Design review of a minibinder against a Biomphalaria fatty-acid binding protein

The binder covers a stretch of β-sheet and adjoining loops on a Biomphalaria protein containing a cytosolic fatty-acid binding domain. Valines, isoleucines and threonines share this surface with charged and amide side chains.

Target sequence: MAQAFAGVWKIQKIEGAEEYFNAIGHAEMAKDIANITEVEVQVVGKTVTTISKFEGKDNKVDIVVLDDTTEKEGPDGVKIVSKAYMDGATFRQEGSAGNDNWKVTRYIQDGASISEIIAKGTTLKITMVKA

Starting binder, 70 residues: SEEPEEEFLRFLQRHYPQLIREYREFEEENPGEAEAIGKAFHAAKTPSEKAQVMLQFAYLLTDFLRRQQQ

A model of the two together, with the target as the first chain:
């Protein structure tokens, strides 16, 4: 079911970015997300690759393996632990970095890809449509 | 001194540990491409340059995984 997220997408709407990025201590990223020109999602088996393309900046890649717990080192040596999985047709990811926790929920609604990211009592919501 | 492929593998182990099994399969089946990625990673001097090598690898890995599913 993760295949439903595959494709080339454009951001249609971003809600809650300033509050979310301020709350997690990365206020500068609210501007970065607004500059995304395209999001490419590749799904092969349990491997989900997301490539975010920016005007005037390097592309960024994120790679997630479904049903696998990932432990990696963050920028300041803090351990980042996360797990992503499919809950029916809904993509879910739950993670922690020290005492901070976040949850991602992604689903298809009327052909749009909706992502909801929750952390520190705030919600970032991103609506994408096929490019 | 460390070989370029060992440097890239250590980078993956530290920052993308979820990809180690797939990287080892990729390297076994595509040794020339794995060598090229290692050399590119070794030559990359900045975090931005290393990130671009990771993007290049991500595309190669996707192609490899698609071939395995056929």
């Amino acid at each position: 079911m993760a295949q439903a997220f595959a494709g080339v997408w454009k951001i249609q709407k971003i809600e809650g970015a300033e509050e979310y990025f301020n709350a997690i201590g990365h206020a500068e990223m609210a501007k970065d997300i607004a500059n995304i020109t395209e999001v490419e999602v590749q799904v092969v088996g349990k491997t989900v690759t997301t490539i975010s393309k920016f005007e005037g900046k390097d592309n960024k890649v994120d790679i997630v393996v479904l049903d696998d717990t990932t432990e990696k080192e963050g920028p300041d040596g803090v351990k980042i632990v996360s797990k992503a999985y499919m809950d029916g047709a809904t993509f879910r990811q739950e993670g922690s970095a020290g005492n901070d926790n976040w949850k991602v929920t992604r689903y298809i609604q009327d052909g749009a890809s909706i992502s909801e990211i929750i952390a520190k009592g705030t919600t970032l919501k991103i609506t994408m449509v096929k490019a | 001194s460390e070989e370029p492929e060992e440097e890239f593998l250590r980078f993956l182990q530290r920052h993308y540990p979820q990809l180690i099994r797939e990287y080892r399969e990729f390297e076994e089946e595509n040794p020339g491409e794995a060598e090229a990625i290692g050399k590119a990673f070794h030559a990359a001097k900045t975090p931005s340059e290393k990130a671009q090598v990771m993007l290049q690898f991500a595309y190669l890995l996707t192609d490899f995984l698609r071939r395995q599913q056929q």

The binder meets the sheet mainly through helices 2 and 4. All structures and binding outcomes here are computed predictions, not measurements. Each step modifies the current lead, the best design so far, and its substitutions carry forward only if the variant becomes the new lead.

Step 1 changes tyrosine 16 to isoleucine, serine 48 to arginine and arginine 66 to serine. Tyr16 grazes target Val61, Ser48 hydrogen-bonds to target Asp58, and Arg66 rests on target Val44. Predicted recognition of the target is far poorer than in the starting design. No reliable bound structure emerges, so contacts cannot explain the loss.

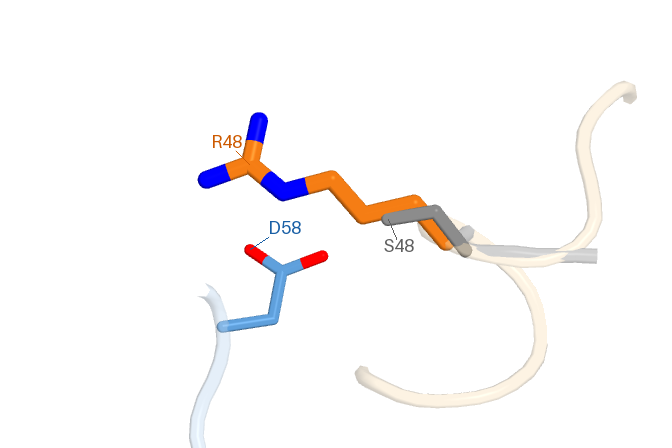
Serine 48 to arginine near target Asp58, overlaid on the earlier pose, with the old side chain gray, the new orange and the target blue. These views use one predicted model apiece and draw its polar contacts as dashes; a bond that most other predictions lack is treated as absent in the text.

Step 2 changes glutamate 22 to leucine, alanine 51 to serine and tyrosine 59 to arginine. Glu22 hydrogen-bonds to target Thr47, Ala51 has no stable contact, and Tyr59 hydrogen-bonds to target Glu40 while lying against target Ile51. The predicted outcome is a gain of affinity, making this the current lead. Arg59 forms a salt bridge with target Glu40, and binder Gln52 gains a hydrogen bond to target Asp58. Leu22 only brushes the sheet, and Ser51 remains unengaged. The charge pair plausibly helps, though its effect is not isolated.

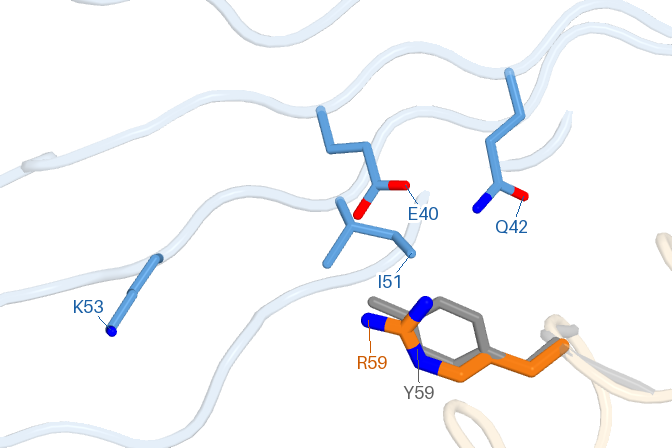
Tyrosine 59 to arginine, with target Glu40, Gln42, Ile51 and Lys53.

Step 3 changes serine 48 to lysine, arginine 59 to tyrosine and leucine 65 to valine, all in helix 4. Ser48 and Arg59 engage target Asp58 and Glu40, while Leu65 covers target Val44 and Thr47. Judged against the current lead, the set confers greatly diminished predicted binding. The pose is uncertain, but tyrosine cannot keep the salt bridge, which may contribute.

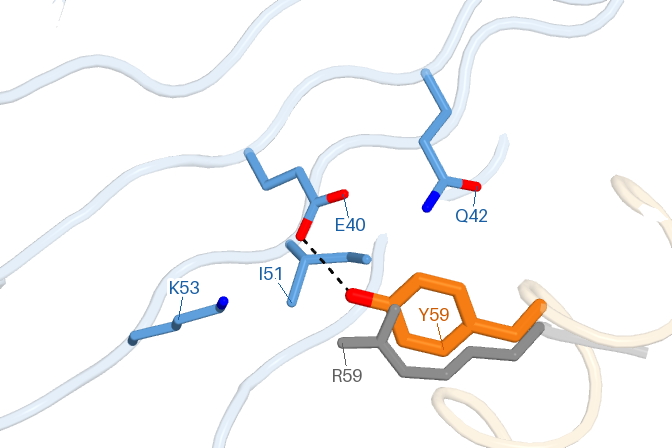
Arginine 59 to tyrosine, with target Glu40, Gln42, Ile51 and Lys53.

Step 4 changes glutamine 18 to leucine, glutamine 52 to isoleucine and arginine 66 to leucine. Gln18 hydrogen-bonds to the backbone of target Ile63, Gln52 bonds to target Asp58, and Arg66 touches target Val44. Modelled recognition is far poorer, with no dependable pose. Losing two hydrogen-bonding amides is a possible cause.

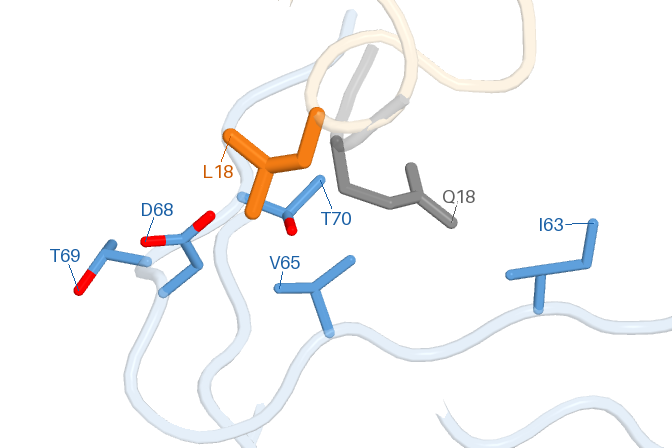
Glutamine 18 to leucine, overlaid on the earlier pose, with target Ile63, Val65 and Thr70.

Step 5 changes leucine 19 to valine, where helix 2 meets target Ile63. The prediction is a gain of affinity, and the variant becomes the current lead. Val19 keeps that contact, while binder Gln18 regains a starting contact with target Thr70 and binder Gln52 releases target Asp58. The shorter side chain may let the helix settle better against the sheet.

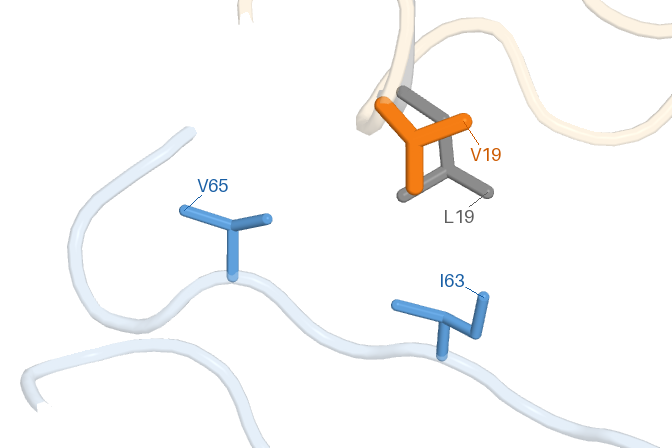
Leucine 19 to valine, with target Ile63 and Val65.

Step 6 changes glutamine 18 to leucine alone. Gln18 bonds to the backbone of target Ile63 and leans on target Thr70. Against the current lead, the substitution greatly diminishes predicted binding. Leu18 touches target Asp68 and Thr70, but its side chain cannot hydrogen-bond. Nonpolar contact apparently cannot replace a directional bond that helps position helix 2.

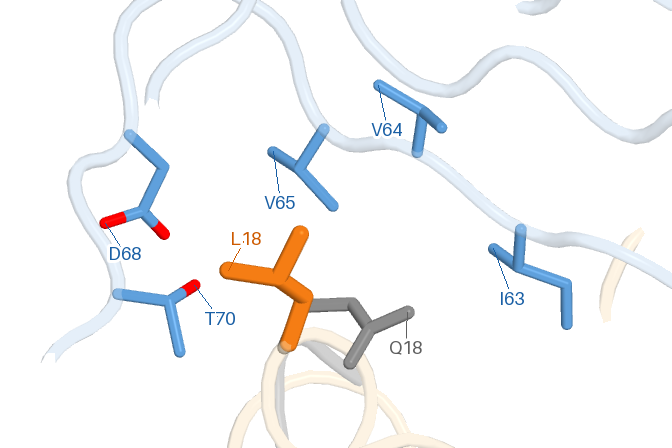
Glutamine 18 to leucine, with target Ile63, Asp68 and Thr70.

Step 7 changes tyrosine 16 to methionine, valine 19 to leucine and leucine 55 to methionine. Tyr16, in a loop, now bonds to the backbone of target Val61; Val19 meets target Ile63, and Leu55 covers target Ile51, Asn59 and Val61. Computed recognition is poorer. Met16 trades the backbone bond for contact with target Ile63, while the other two keep their partners. That lost bond and the reversal of step 5 may both count.

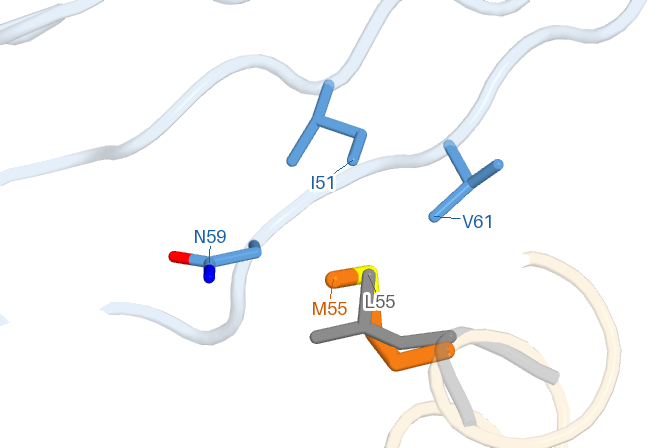
Leucine 55 to methionine, with target Ile51, Asn59 and Val61.

Step 8 changes glutamine 18 to leucine, threonine 62 to glutamine and leucine 65 to valine. On the target, the originals engage the Ile63 backbone, Gln42, and Val44 with Thr47, respectively. The predicted outcome is a large loss of affinity. Leu18 moves toward target Ser82, Lys83 and Ala84, Gln62 still bonds to target Gln42, Val65 loses target Thr47, and binder Arg59 loses its salt bridge. The binder seems to slip without its Gln18 anchor.

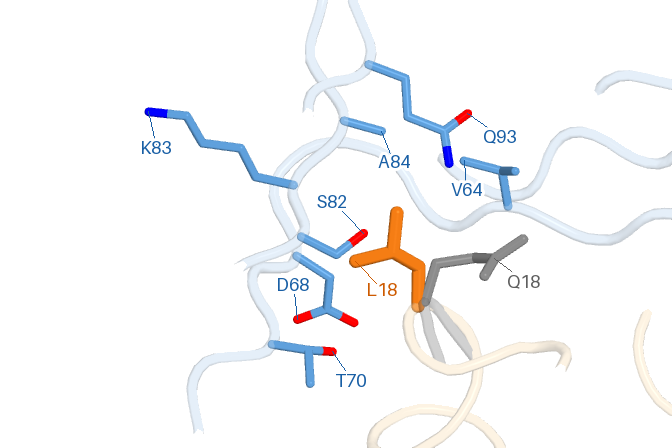
Glutamine 18 to leucine, the old binder overlaid on the new pose, with target Asp68, Ser82, Lys83 and Ala84.

Step 9 changes leucine 12 to asparagine, threonine 62 to isoleucine and glutamine 69 to alanine. Leu12 has no stable target contact, Thr62 bonds to target Gln42, and Gln69 touches target Val44. Together they confer much weaker modelled binding. Ile62 lies against target Gln42 and Thr49, binder Arg66 bonds to that glutamine, and Ala69 disengages. The lost contact could matter, as could a polar asparagine disturbing the packing of helix 1.

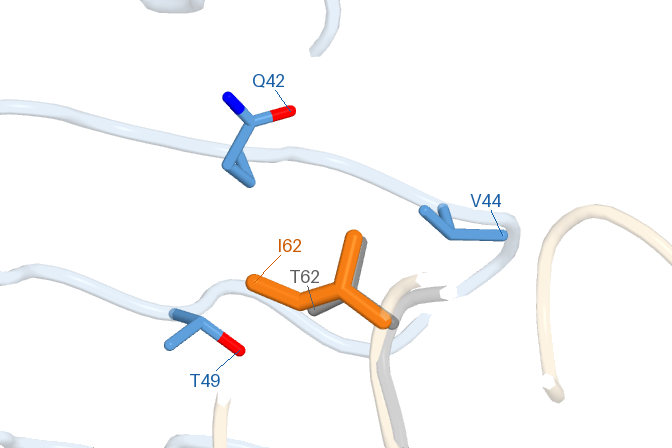
Threonine 62 to isoleucine, with target Gln42, Val44 and Thr49.

Step 10 changes valine 19 to glutamine, alanine 58 to glycine and leucine 65 to isoleucine. Val19 meets target Ile63, Ala58 skims target Thr49, Val61 and Ile63, and Leu65 covers target Val44 and Thr47. Predicted recognition is far poorer, and the binder cannot be placed reliably. A polar group on a hydrophobic patch and a helix-loosening glycine are both suspects.

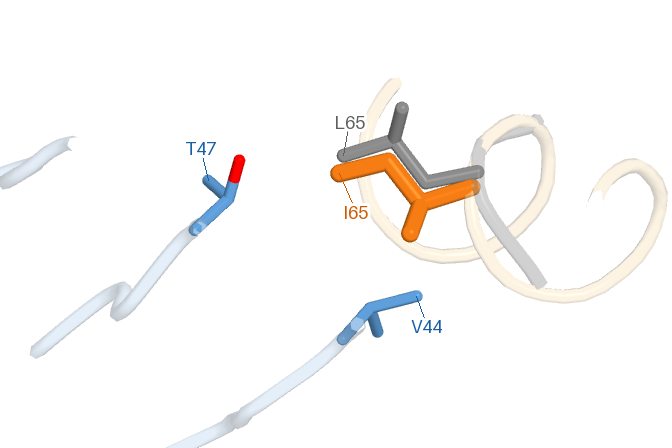
Leucine 65 to isoleucine, overlaid on the earlier pose, with target Val44 and Thr47.

Step 11 changes leucine 55 to tyrosine, leucine 65 to threonine and glutamine 69 to glutamate. Leu55 covers target Ile51, Asn59 and Val61, and the other two share target Val44. A large loss of affinity is predicted, with no trustworthy pose. Added bulk or polarity may suit these mostly nonpolar patches poorly.

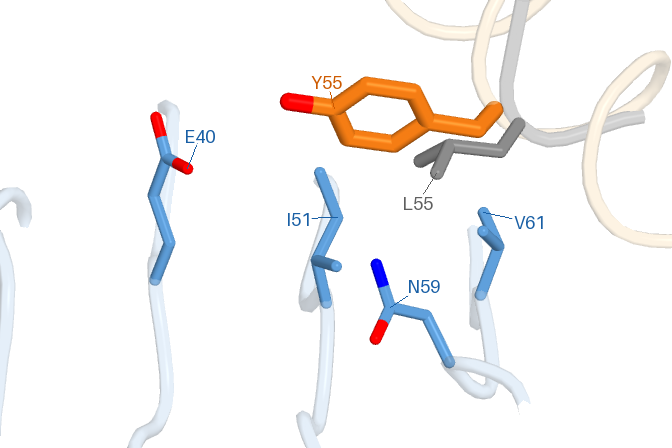
Leucine 55 to tyrosine, with target Glu40, Ile51, Asn59 and Val61.

Step 12 changes isoleucine 20 to valine, a helix 2 position without lasting target contact. Judged against the current lead, it confers essentially no change in predicted binding and is not kept. Val20 is equally unengaged, which probably explains the tolerance.

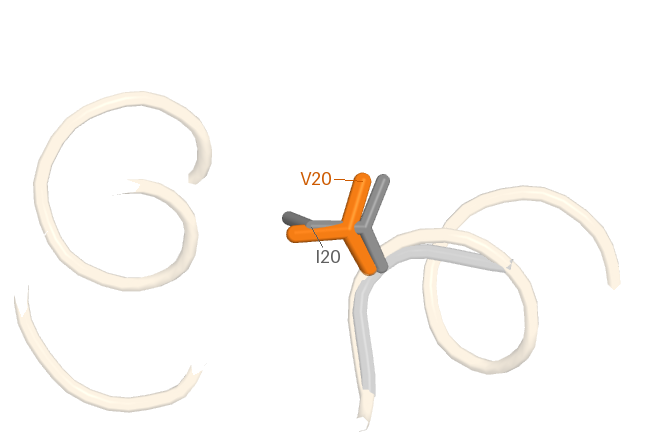
Isoleucine 20 to valine, with no target residue near enough to draw.

Step 13 changes tyrosine 16 to serine, leucine 22 to aspartate and alanine 58 to serine. Tyr16 bonds to the backbone of target Val61, while Leu22 and Ala58 only skim the sheet. Modelled recognition is far poorer. Asp22 bonds to target Thr47 and Ser58 stays in light contact, but Ser16 disengages and binder Arg59 loses target Glu40. These losses probably outweigh the new bond.

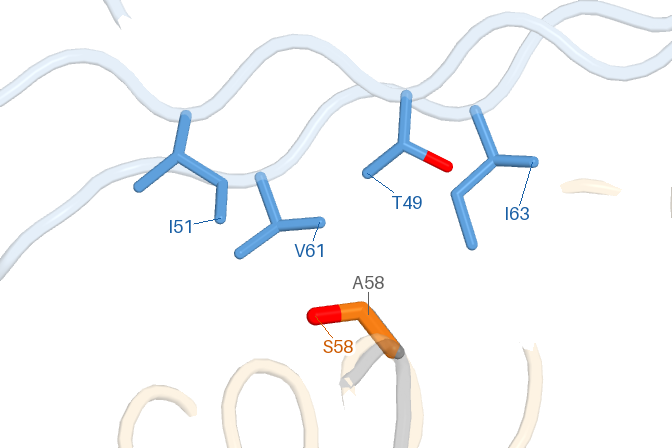
Alanine 58 to serine, with target Thr49, Ile51, Val61 and Ile63.

Step 14 changes glutamine 18 to proline, valine 19 to leucine and threonine 62 to isoleucine. The first two engage target Ile63, and Thr62 bonds to target Gln42. The computed outcome is a large loss of affinity. Pro18 touches target Val65 and Thr70 without the backbone bond, Leu19 keeps its partner, and Ile62 sits as in step 9. Steps 5 and 6 suggest that both helix 2 substitutions carry a cost.

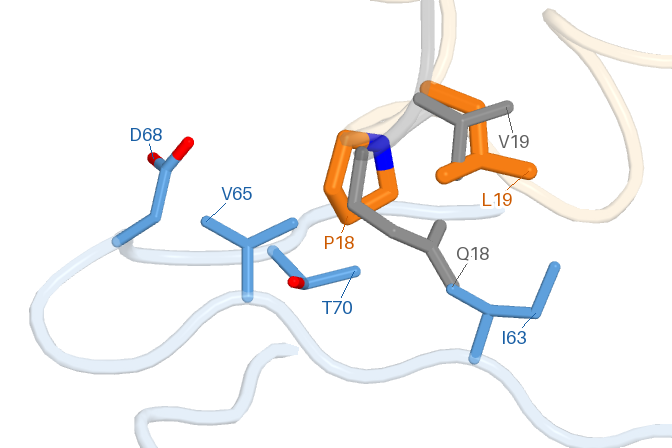
Glutamine 18 to proline and valine 19 to leucine, with target Ile63, Val65 and Thr70.

Step 15 changes tyrosine 16 to isoleucine, proline 17 to glycine and valine 19 to alanine. The originals contact target Val61, Lys72 and Ile63, respectively. The set confers greatly diminished predicted binding and leaves the pose unresolved. Smaller side chains and a looser backbone may undermine the start of helix 2.

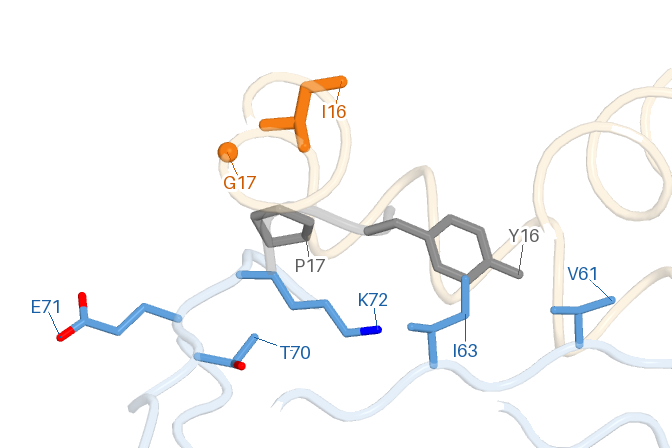
Proline 17 to glycine and tyrosine 16 to isoleucine, overlaid on the earlier pose, with target Val61, Ile63 and Lys72.

Step 16 changes lysine 39 to glutamine in helix 3, where the lysine has no regular target partner. Predicted recognition is about equal to that of the current lead, so lysine stays. Gln39 finds no partner either, consistent with a position outside the interface.

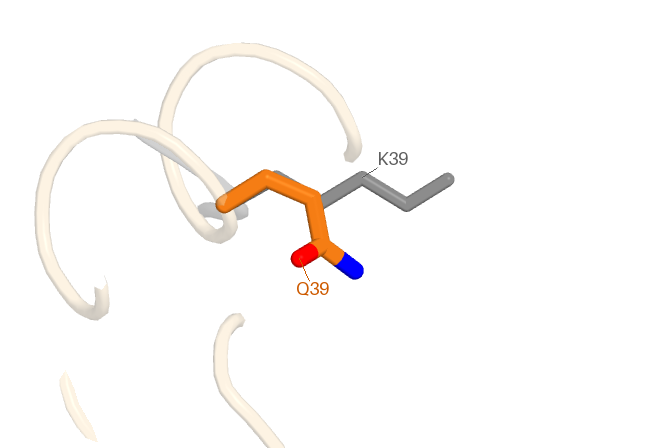
Lysine 39 to glutamine, with no target residue near enough to draw.

Step 17 changes histidine 15 to tyrosine, serine 48 to glycine and leucine 65 to asparagine. His15 grazes target Lys72, Ser48 bonds to target Asp58, and Leu65 covers target Val44 and Thr47. The prediction is a large loss of affinity. Tyr15 remains peripheral, Gly48 loses the bond, and Asn65 bonds to the backbone of target Val44 but leaves target Thr47. Helix 4 may be loosened at both ends.

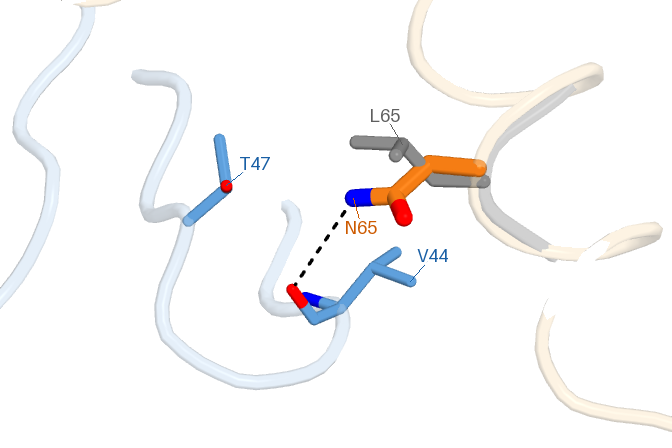
Leucine 65 to asparagine, with target Val44 and Thr47.

Step 18 changes glutamine 13 to arginine, glutamine 52 to arginine and threonine 62 to isoleucine. Neither glutamine holds a stable target contact, and Thr62 bonds to target Gln42. The set confers improved predicted binding and becomes the current lead. Arg52 forms a salt bridge with target Asp58, Ile62 lies against target Gln42 and Thr49, and binder Arg66 takes over the bond to target Gln42. Arg13 stays unengaged. The salt bridge is a plausible contributor; Ile62 also appears in two losing variants, so its own effect is unresolved.

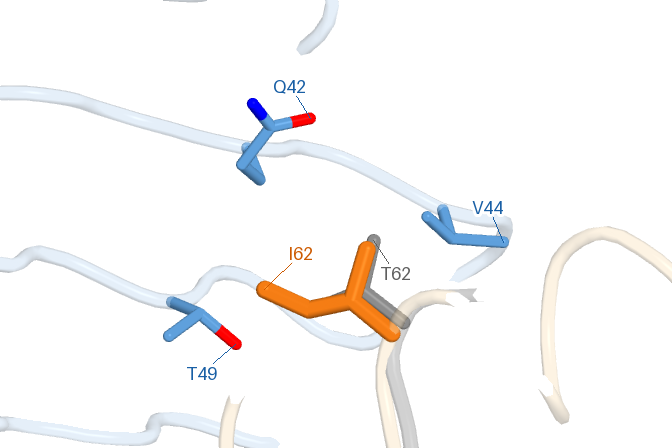
Threonine 62 to isoleucine, with target Gln42, Val44 and Thr49.

Step 19 changes proline 17 to glycine, valine 19 to tryptophan and leucine 61 to tryptophan. Pro17 rests on target Lys72 and Val19 on target Ile63, which Leu61 only grazes. Modelled recognition is far poorer. Both tryptophans press on target Ile63, while binder Arg52 loses its salt bridge and binder Gln18 loses target Val65. The large rings probably shift the binder on the sheet.

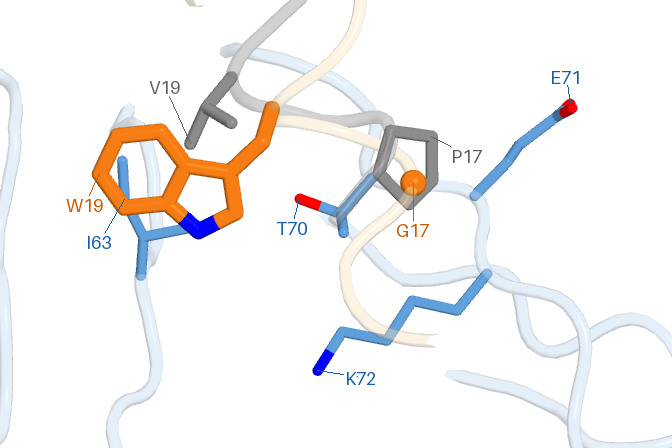
Proline 17 to glycine and valine 19 to tryptophan, with target Ile63, Glu71 and Lys72.

The best design comes from step 18 and combines the substitutions of steps 2, 5 and 18. It is predicted to bind far better than the start, with a confidently modelled interface.

Final binder: SEEPEEEFLRFLRRHYPQVIRLYREFEEENPGEAEAIGKAFHAAKTPSEKSRVMLQFARLLIDFLRRQQQ

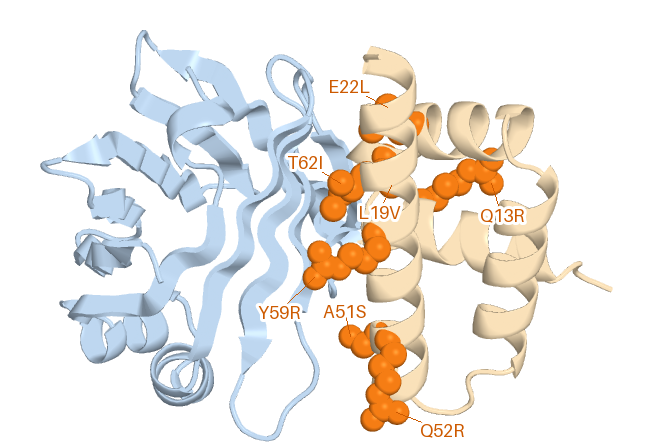
The final complex, with the target pale blue, the binder pale orange and side chains that differ from the start as orange spheres.

Around the start of helix 2, the predictions favor side chains that hydrogen-bond to the target's backbone: Gln18 to target Ile63 and, on less direct evidence, Tyr16 to target Val61. Pro17 rests on target Lys72, and binder position 19 suits a compact hydrophobic residue, with valine preferred to leucine. Further along, binder Arg21 pairs with target Asp68, though it is never varied.

Along helix 4, the predictions favor aliphatic side chains over the sheet: Leu55 and Ala58 by target Val61, Ile62 by target Thr49, and Leu65 on target Val44, backed by binder Arg66 and Gln69. They also favor partners for the target's acids, with Arg59 at target Glu40, and Arg52 and Ser48 at target Asp58. These preferences come from grouped substitutions and are individually less certain. The predictions argue most directly against losing the hydrogen bond from binder Gln18, and more tentatively against bulky rings over the hydrophobic patches, glycines at the interface, and polar replacements for binder Val19 or Leu65.